# Tuning an antibody against a four helix bundle protein

The target is a four helix bundle protein from Saprospirales: MHLGIMEIFDPEKPYDLDKRIRAFVLEIFEFVEGLPNNSAGRNVRNQLVRCASSVGSNYRAARRGRSNKEYIAKLGICEEEGDESCYWLELCIDAKWNVEKKAEPLLKEANEITAIIVYLIKKAKGRL

The starting antibody Fv, with heavy (HC) and light (LC) chains each numbered sequentially, is: VH: EVQLVESGAEVKKPGASVKVSCKASGYDFDAGTTHWVRQAPGQRLEWMGWIFQYKGNKKYSQKFQDRVTITRDTSASTAYMELSSLRSEDTAIYYCARELVFIRKKSPGGRIYILDYWGQGTLVTVSS VL: QSALTQPASVSGSPGQSITISCTGTSSDIGDDDAVSWFQQHPGKAPKLMLYDDSKRPSGVSSRFSGSKSGNTASLTISGLQAEDEADYYCSSSKSASYWVFGGGTKLTVL

Computed backbone of the complex, before any changes:
């Protein structure tokens, strides 16, 4: 356990959010292995892996951006892909694939990551 | 500093409703999650539900789902819990609490949720 | 709903150590579940003392320590002081989708 005693998540620390997003992506990788092996299940698996991974890669790109405009643009992609992740997770629940015990916490996490990204965009635009 | 300030004590008759408010300060309320927990005299803490303020989505405990409504007003940084069809057994102190997310470095998907700050509590007395 | 099991009361003398247990099912306290501990003085809101089984928030004395083994979590208070007299609750949550509290333990300092 390498997190120090007393450390609390701070959404303004880029490395903390990167770690949180990475954990989410890896958990999505595990989750999709439980989806049905049919056309809908395979499609959801492919799309959910793609959009969750894209949140991670574009957040990393945002941190390495050369300008505030590039930072905001990359975060915009994170927001879109975060919202799309929510959509696919909602479909997993609505499809009644008996995965809601795992899907509901992931949906909550995807929503929270997306809200943090929106907050960062607002801050970067000076709207906070 | 983080603060949660709840509305004042209430006395209600059986069959009425009560709505308790929880005003937050010192953190990004919009990206947060607020929990409601009650404690009847001499009894354990009972989790009632949570609301994710950004999108307004919520989860209720099975015990209360037919009678509880949790809402928020993001412009006022305030969460609300309304309990209807009150009974004498609903006499309790009602707390709001802030959820915080903690990420373990050793476990991908190792998100931990804690209730780090609590309101002062609102006593609701149900008597005839 | 299920509840975590705690002893109803424990007692100790100033300067001693005591341990409060918190036991659940594997679904409530499994390998991936994190246990929190709360201290509650009369008339006050609960205060978070430990999280993630053993971690202390800022401002909490190192006299408070925690562990988890199997489906049982433990809170240990060393060097007991009069102000430690309070009710103590454990809780478990995997992702905040479902929260379970223990029945509480009254600690008396003799």
């Amino acid at each position: 356990m390498h997190l120090g005693i007393m450390e609390i998540f701070d959404p303004e620390k880029p490395y903390d959010l990167d770690k949180r997003i990475r954990a989410f992506v890896l958990e999505i990788f595990e989750f999709v292995e439980g989806l049905p092996n049919n056309s809908a299940g395979r499609n959801v698996r492919n799309q959910l892996v793609r959009c969750a991974s894209s949140v991670g890669s574009n957040y990393r790109a945002a941190r390495r951006g050369r300008s505030n405009k590039e930072y905001i643009a990359k975060l915009g992609i994170c927001e879109e892909e975060g919202d799309e992740s929510c959509y696919w997770l909602e479909l997993c629940i609505d499809a009644k694939w008996n995965v809601e015990k795992k899907a509901e916490p992931l949906l909550k996490e995807a929503n929270e990551i997306t809200a943090i990204i929106v907050y960062l965009i607002k801050k970067a635009k000076g709207r906070l | 500093e983080v603060q949660l300030v709840e509305s004042g004590a209430e006395v209600k008759k059986p069959g009425a409703s009560v709505k308790v408010s929880c005003k937050a300060s010192g953190y990004d309320f919009d990206a947060g999650t607020t929990h409601w927990v009650r404690q009847a005299p001499g009894q354990r803490l009972e989790w009632m539900g949570w609301i994710f303020q950004y999108k307004g989505n919520k989860k209720y405990s099975q015990k209360f789902q037919d009678r509880v409504t949790i809402t928020r007003d993001t412009s006022a940084s305030t969460a609300y819990m309304e309990l209807s069809s009150l009974r004498s057994e609903d006499t309790a102190i009602y707390y709001c609490a802030r959820e915080l997310v903690f990420i373990r470095k050793k476990s991908p998907g190792g998100r931990i949720y804690i209730l780090d700050y609590w309101g002062q509590g609102t006593l609701v007395t149900v008597s005839s | 709903q299920s509840a975590l099991t705690q002893p109803a009361s424990v007692s100790g003398s100033p300067g001693q150590s005591i341990t409060i247990s918190c036991t659940g099912t594997s679904s409530d306290i499994g390998d991936d579940d994190a246990v929190s501990w709360f201290q509650q003085h009369p008339g006050k809101a609960p205060k978070l003392m430990l999280y993630d089984d053993s971690k202390r928030p800022s401002g909490v004395s190192s006299r408070f320590s925690g562990s988890k083994s199997g489906n049982t979590a433990s809170l240990t208070i060393s060097g007991l002081q009069a102000e430690d007299e309070a009710d103590y609750y454990c809780s478990s949550s995997k992702s905040a989708s479902y929260w379970v509290f223990g029945g509480g333990t009254k600690l008396t300092v003799l």

All structures and outcomes here are computed, so experiments might show otherwise.

## 1. HC position 54

Does mutating HC tyrosine 54 to glutamine affect binding?

Prediction: It doesn't appear to, and the starting design remains the template, our best design so far.

HC Tyr54 rests against target Ala115 and Val118, while glutamine keeps only Ala115. The ring's contact with Val118 therefore seems dispensable here.

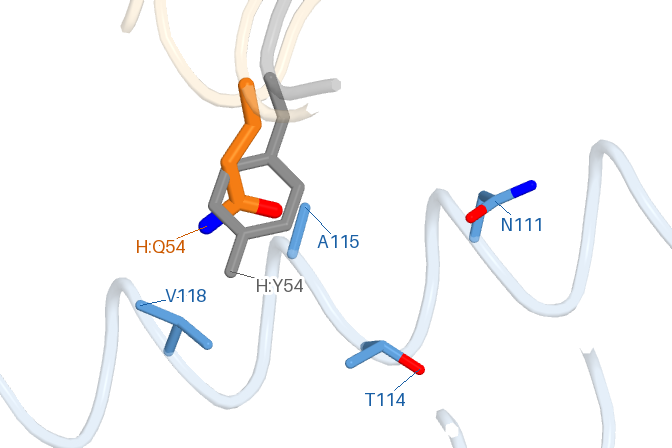
HC tyrosine 54 (gray) to glutamine (orange), with target Asn111, Thr114, Ala115 and Val118 (blue). Only one of the repeated predictions is pictured each time, with dashes for its possible hydrogen bonds; the text follows the consensus of the predictions, so the two can differ.

## 2. HC position 52

Would swapping the template for the HC phenylalanine 52 to tyrosine variant improve our hit?

Prediction: No, a large computed setback. The template stays.

HC Phe52 lies against target Asn111, Glu112 and Ala115. With tyrosine, the antibody cannot be placed reliably. The mutation adds only a hydroxyl, which may lack room or a hydrogen-bond partner on this helix.

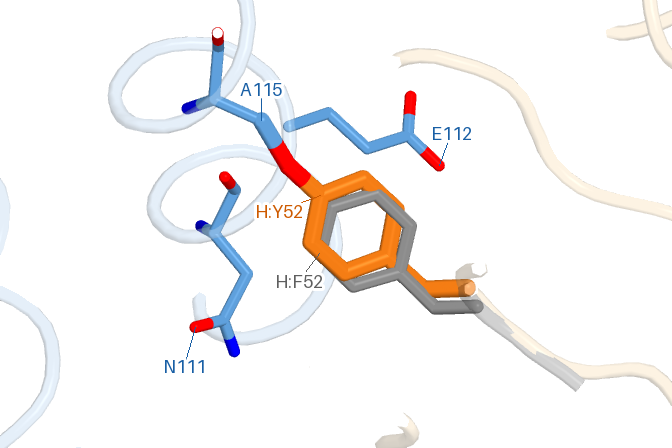
HC phenylalanine 52 to tyrosine, with target Asn111, Glu112 and Ala115.

## 3. HC position 103

Does mutating HC isoleucine 103 to leucine strengthen binding?

Prediction: Yes, modelled binding strengthens, and this variant becomes the template.

Isoleucine meets target Lys19 and Arg20; leucine keeps both and adds Phe9 and Ala23. Branching farther from the backbone probably fits these nonpolar neighbors better. The antibody also shifts, and HC Phe102 loses contact with target Glu7.

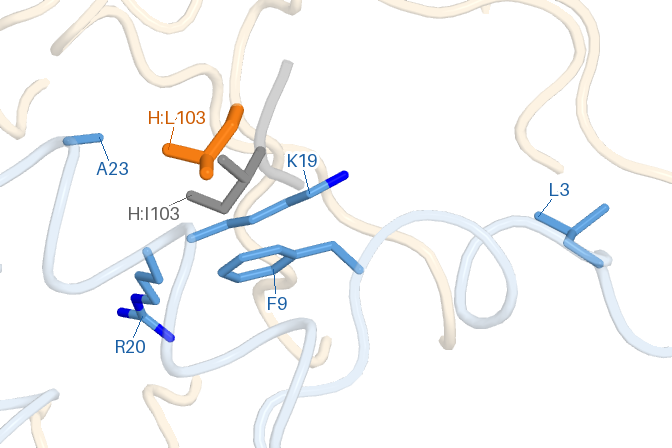
HC isoleucine 103 to leucine, with target Phe9, Lys19, Arg20 and Ala23.

## 4. HC positions 28 and 100

Is binding affected by mutating HC aspartate 28 to proline and HC leucine 100 to arginine?

Prediction: It seems so: predicted binding improves. Both mutations join the template.

HC Pro28 keeps aspartate's contact with target Tyr119 and adds Met6, neighbors that may prefer an uncharged ring. HC Leu100 only grazes target Phe9, whereas arginine lies against Glu7 and hydrogen-bonds to its backbone. The pose moves too, and neither mutation can be credited alone.

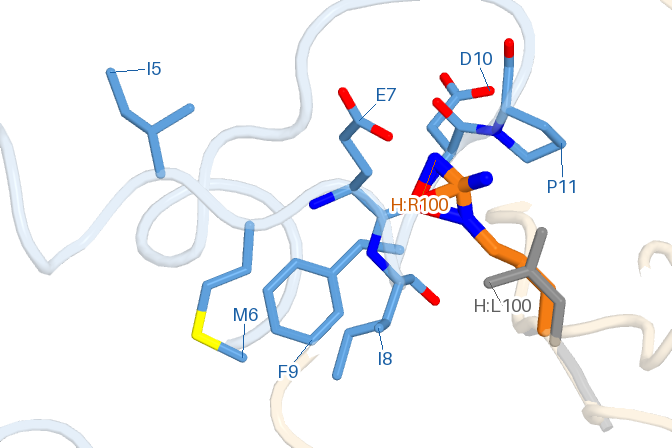
HC leucine 100 to arginine, with target Ile5 through Pro11.

## 5. HC positions 108 and 111

Would a variant with HC proline 108 to valine and HC arginine 111 to serine improve our hit?

Prediction: No, it is modelled as far worse. Neither mutation is kept.

HC Pro108 sits against target Leu26, Glu27 and Glu30, and HC Arg111 forms salt bridges with target Glu27 and Glu109. The variant has no dependable pose. Losing arginine's charge, proline's rigidity or both could be responsible.

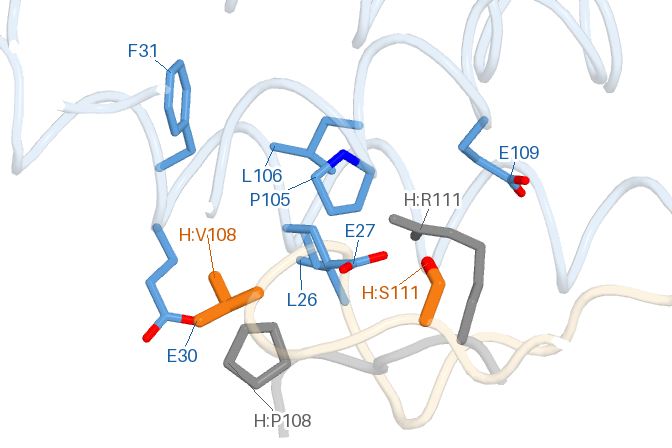
HC proline 108 to valine and arginine 111 to serine, laid onto the template's pose, with target Leu26, Glu27, Glu30 and Glu109.

## 6. HC positions 55 and 113

Does mutating HC lysine 55 to asparagine and HC tyrosine 113 to arginine strengthen binding?

Prediction: Yes, stronger binding is expected, and both are carried forward.

HC Asn55 retains lysine's hydrogen bond to target Asn111 but not its packing. HC Arg113, like tyrosine, touches target Lys108, and it adds a salt bridge to Glu112. That pairing may outweigh repulsion from target Arg20 and Lys108, though neither mutation is tested alone. Elsewhere, HC Arg100 gains contact with target Asp10, and LC Ser58 with target Glu12.

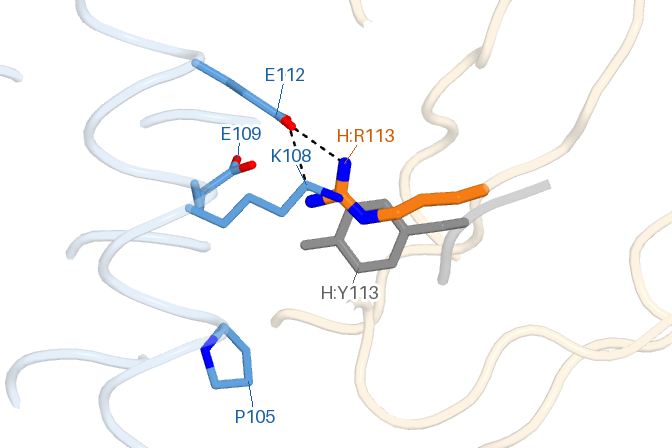
HC tyrosine 113 to arginine, with target Pro105, Lys108, Glu109 and Glu112.

## 7. HC position 31

Does mutating HC alanine 31 to isoleucine change how the antibody binds?

Prediction: It seems to: computed binding improves, giving a new template.

Alanine touches target Ala115 and Ile116. Isoleucine also reaches Tyr119, plausibly covering more of this hydrophobic patch. Meanwhile, LC Ser97 gains a hydrogen bond to target Glu104, and LC Ser58 leaves target Glu12.

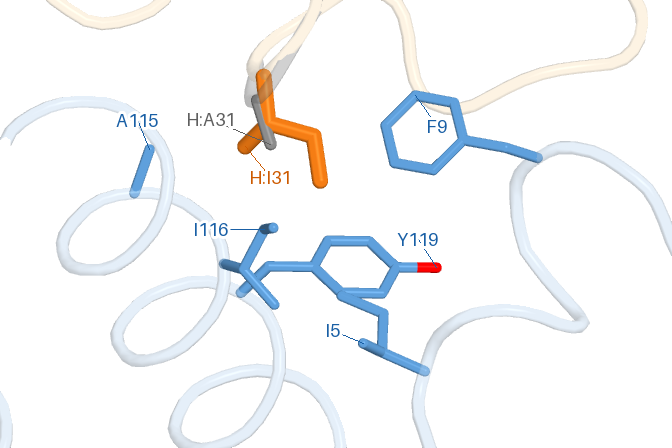
HC alanine 31 to isoleucine, with target Ala115, Ile116 and Tyr119.

## 8. HC position 54

Would trading the template for the HC tyrosine 54 to valine variant improve our hit?

Prediction: No, a major predicted setback. Tyrosine stays.

Valine keeps target Ala115 but loses Val118, and the antibody shifts. HC Pro28, Ile31 and Phe52 lose target Tyr119, Ala115 and Asn111, respectively. New links, a salt bridge from LC Asp32 to target Lys102 and a hydrogen bond from the LC Ala96 backbone to target Lys108, do not compensate.

Glutamine also loses Val118 but is tolerated, so that loss alone is a poor explanation. Valine's short, branched shape may unsettle its neighbors, or this template may be less forgiving.

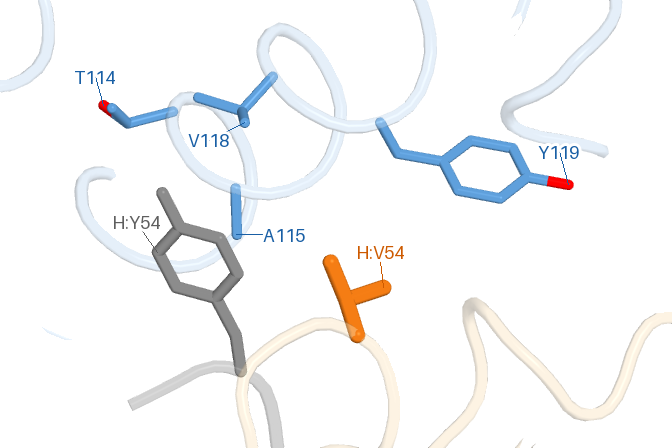
HC tyrosine 54 to valine, with target Thr114, Ala115, Val118 and Tyr119.

## 9. HC position 105

Does mutating HC lysine 105 to isoleucine strengthen binding?

Prediction: No, modelled binding stays about the same, and the template stands.

Lysine has no stable partner, while isoleucine meets target Gly4. Lacking a side chain, glycine probably offers little surface to bury.

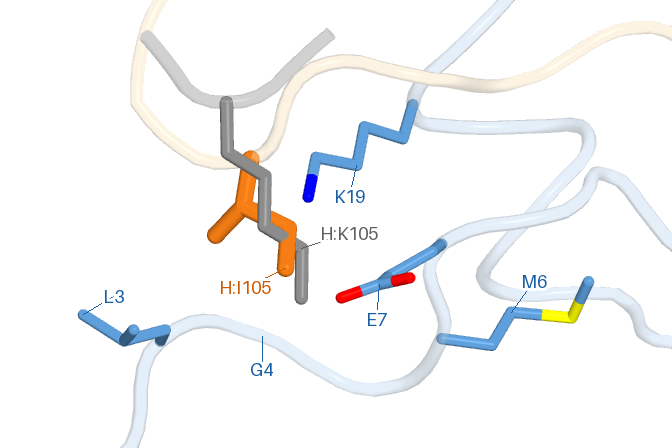
HC lysine 105 to isoleucine, with the template laid onto the variant's pose, near target Leu3, Gly4 and Met6.

## 10. LC positions 58 and 95

Is binding affected by mutating LC serine 58 to aspartate and LC serine 95 to arginine?

Prediction: It doesn't appear to be. Both serines stay.

Neither residue at LC 58 engages the target steadily, and both at LC 95 only brush target Lys101 and Pro105. The new charges seem to find no partners. LC Ser97 loses its hydrogen bond to target Glu104 without evident cost.

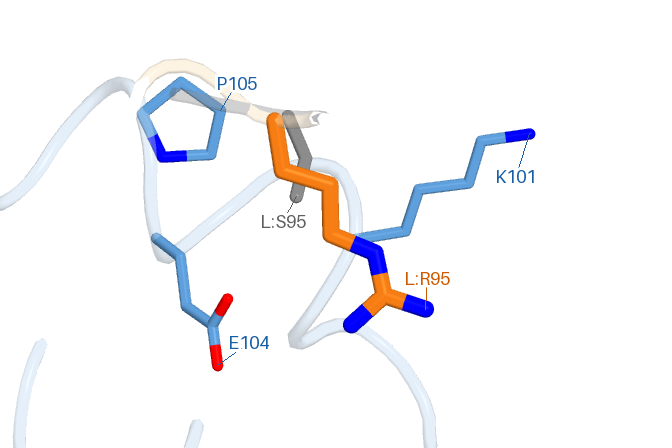
LC serine 95 to arginine, with target Lys101, Glu104 and Pro105.

## 11. HC position 100 and LC position 51

Would a variant with HC arginine 100 to leucine and LC tyrosine 51 to glycine improve our hit?

Prediction: No, the computed change is lateral, so it is not adopted.

In this template, neither HC Arg100 nor LC Tyr51 holds a steady contact. Leucine meets target Ile8, and glycine skims Met6. As the pose shifts, HC Val101 forms a backbone hydrogen bond with target Phe9, HC Ile114 meets target Met6, and LC Lys55 meets target Gly4. The contacts don't explain why no gain follows.

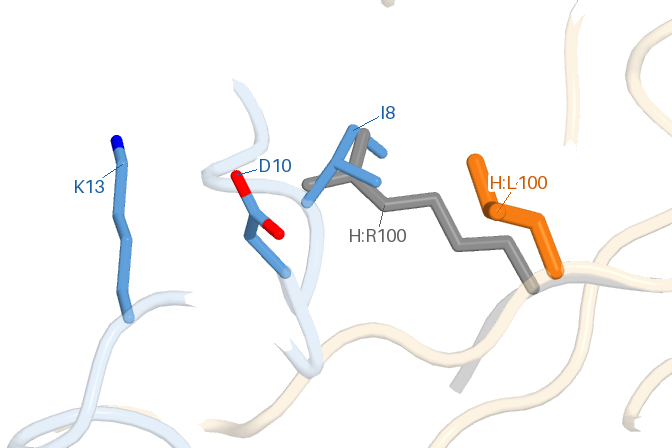
HC arginine 100 to leucine, with target Ile8, Asp10 and Lys13.

## 12. HC position 109

Does mutating HC glycine 109 to isoleucine strengthen binding?

Prediction: No, expected binding is about the same. Glycine stays.

Glycine makes no lasting contact, and isoleucine scarcely reaches target Glu27, so its added bulk probably remains mostly in solvent.

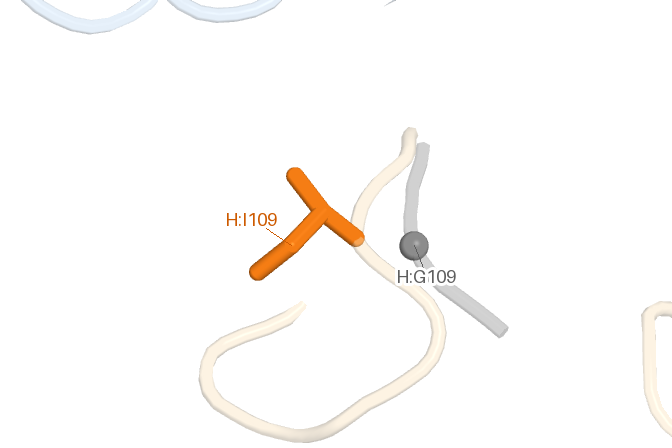
HC glycine 109 to isoleucine, with no target residue near enough to draw.

## 13. HC position 100 and LC position 55

Does mutating HC arginine 100 to leucine and LC lysine 55 to glutamate affect binding?

Prediction: Apparently not, and the template is unchanged.

Unlike arginine, leucine settles against target Phe9, Asp10 and Lys13, while LC 55 stays unengaged. HC Arg98 gains a hydrogen bond to the target's Phe9 backbone, and HC Phe102 meets target Lys13. However, HC Asp116 approaches target Asp10, and their repulsion may offset these gains.

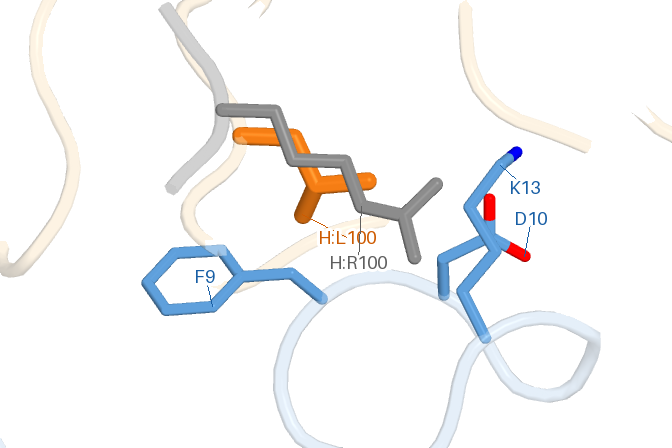
HC arginine 100 to leucine, with target Phe9, Asp10 and Lys13.

## 14. LC position 55

Would the variant with only LC lysine 55 to glutamate improve our hit?

Prediction: No, it is a sideways move in the model and is not kept.

Neither side chain holds on to the target, which likely explains why reversing the charge matters little. The hydrogen bond from LC Ser97 to target Glu104 again disappears without apparent penalty.

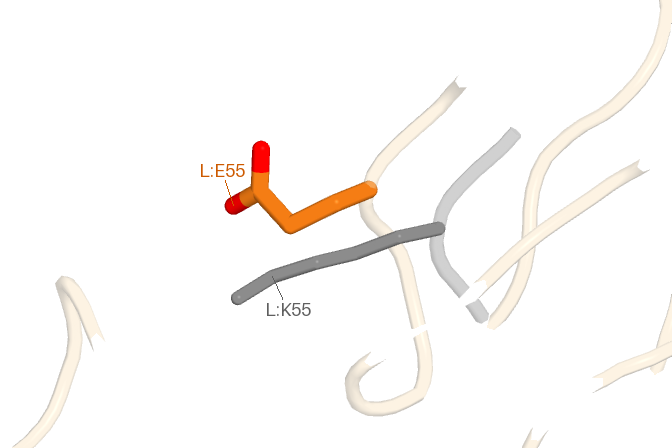
LC lysine 55 to glutamate, with no target residue near enough to draw.

## What the predictions favor

The best design carries HC Pro28, Ile31, Asn55, Arg100, Leu103 and Arg113, and is predicted to bind far better than the start: VH: EVQLVESGAEVKKPGASVKVSCKASGYPFDIGTTHWVRQAPGQRLEWMGWIFQYNGNKKYSQKFQDRVTITRDTSASTAYMELSSLRSEDTAIYYCARERVFLRKKSPGGRIRILDYWGQGTLVTVSS VL: QSALTQPASVSGSPGQSITISCTGTSSDIGDDDAVSWFQQHPGKAPKLMLYDDSKRPSGVSSRFSGSKSGNTASLTISGLQAEDEADYYCSSSKSASYWVFGGGTKLTVL

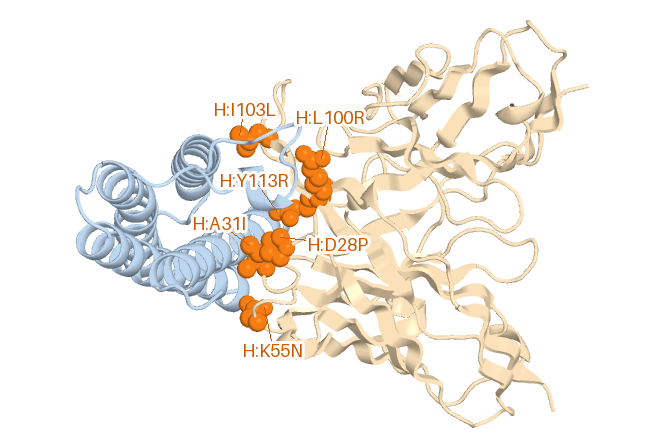
The final complex, with the target pale blue, the antibody pale orange and mutated side chains as orange spheres.

The heavy chain carries most of the modelled interface. The predictions favor well-fitted nonpolar side chains, most clearly HC Ile31 on target Ala115, Ile116 and Tyr119, and HC Leu103 against target Lys19 and Arg20. HC Phe52 is best retained, as is HC Tyr54, although glutamine is tolerated there in the starting design.

They also favor HC Arg111 and Arg113 facing the acidic target residues Glu27, Glu109 and Glu112, along with HC Pro28 by target Tyr119 and HC Asn55 bonding to target Asn111. This evidence comes only from paired mutations.

The predictions argue against tyrosine at HC 52, valine at HC 54, and valine at HC 108 combined with serine at HC 111. Extra bulk or altered charge at the fringe of the interface brings no expected benefit.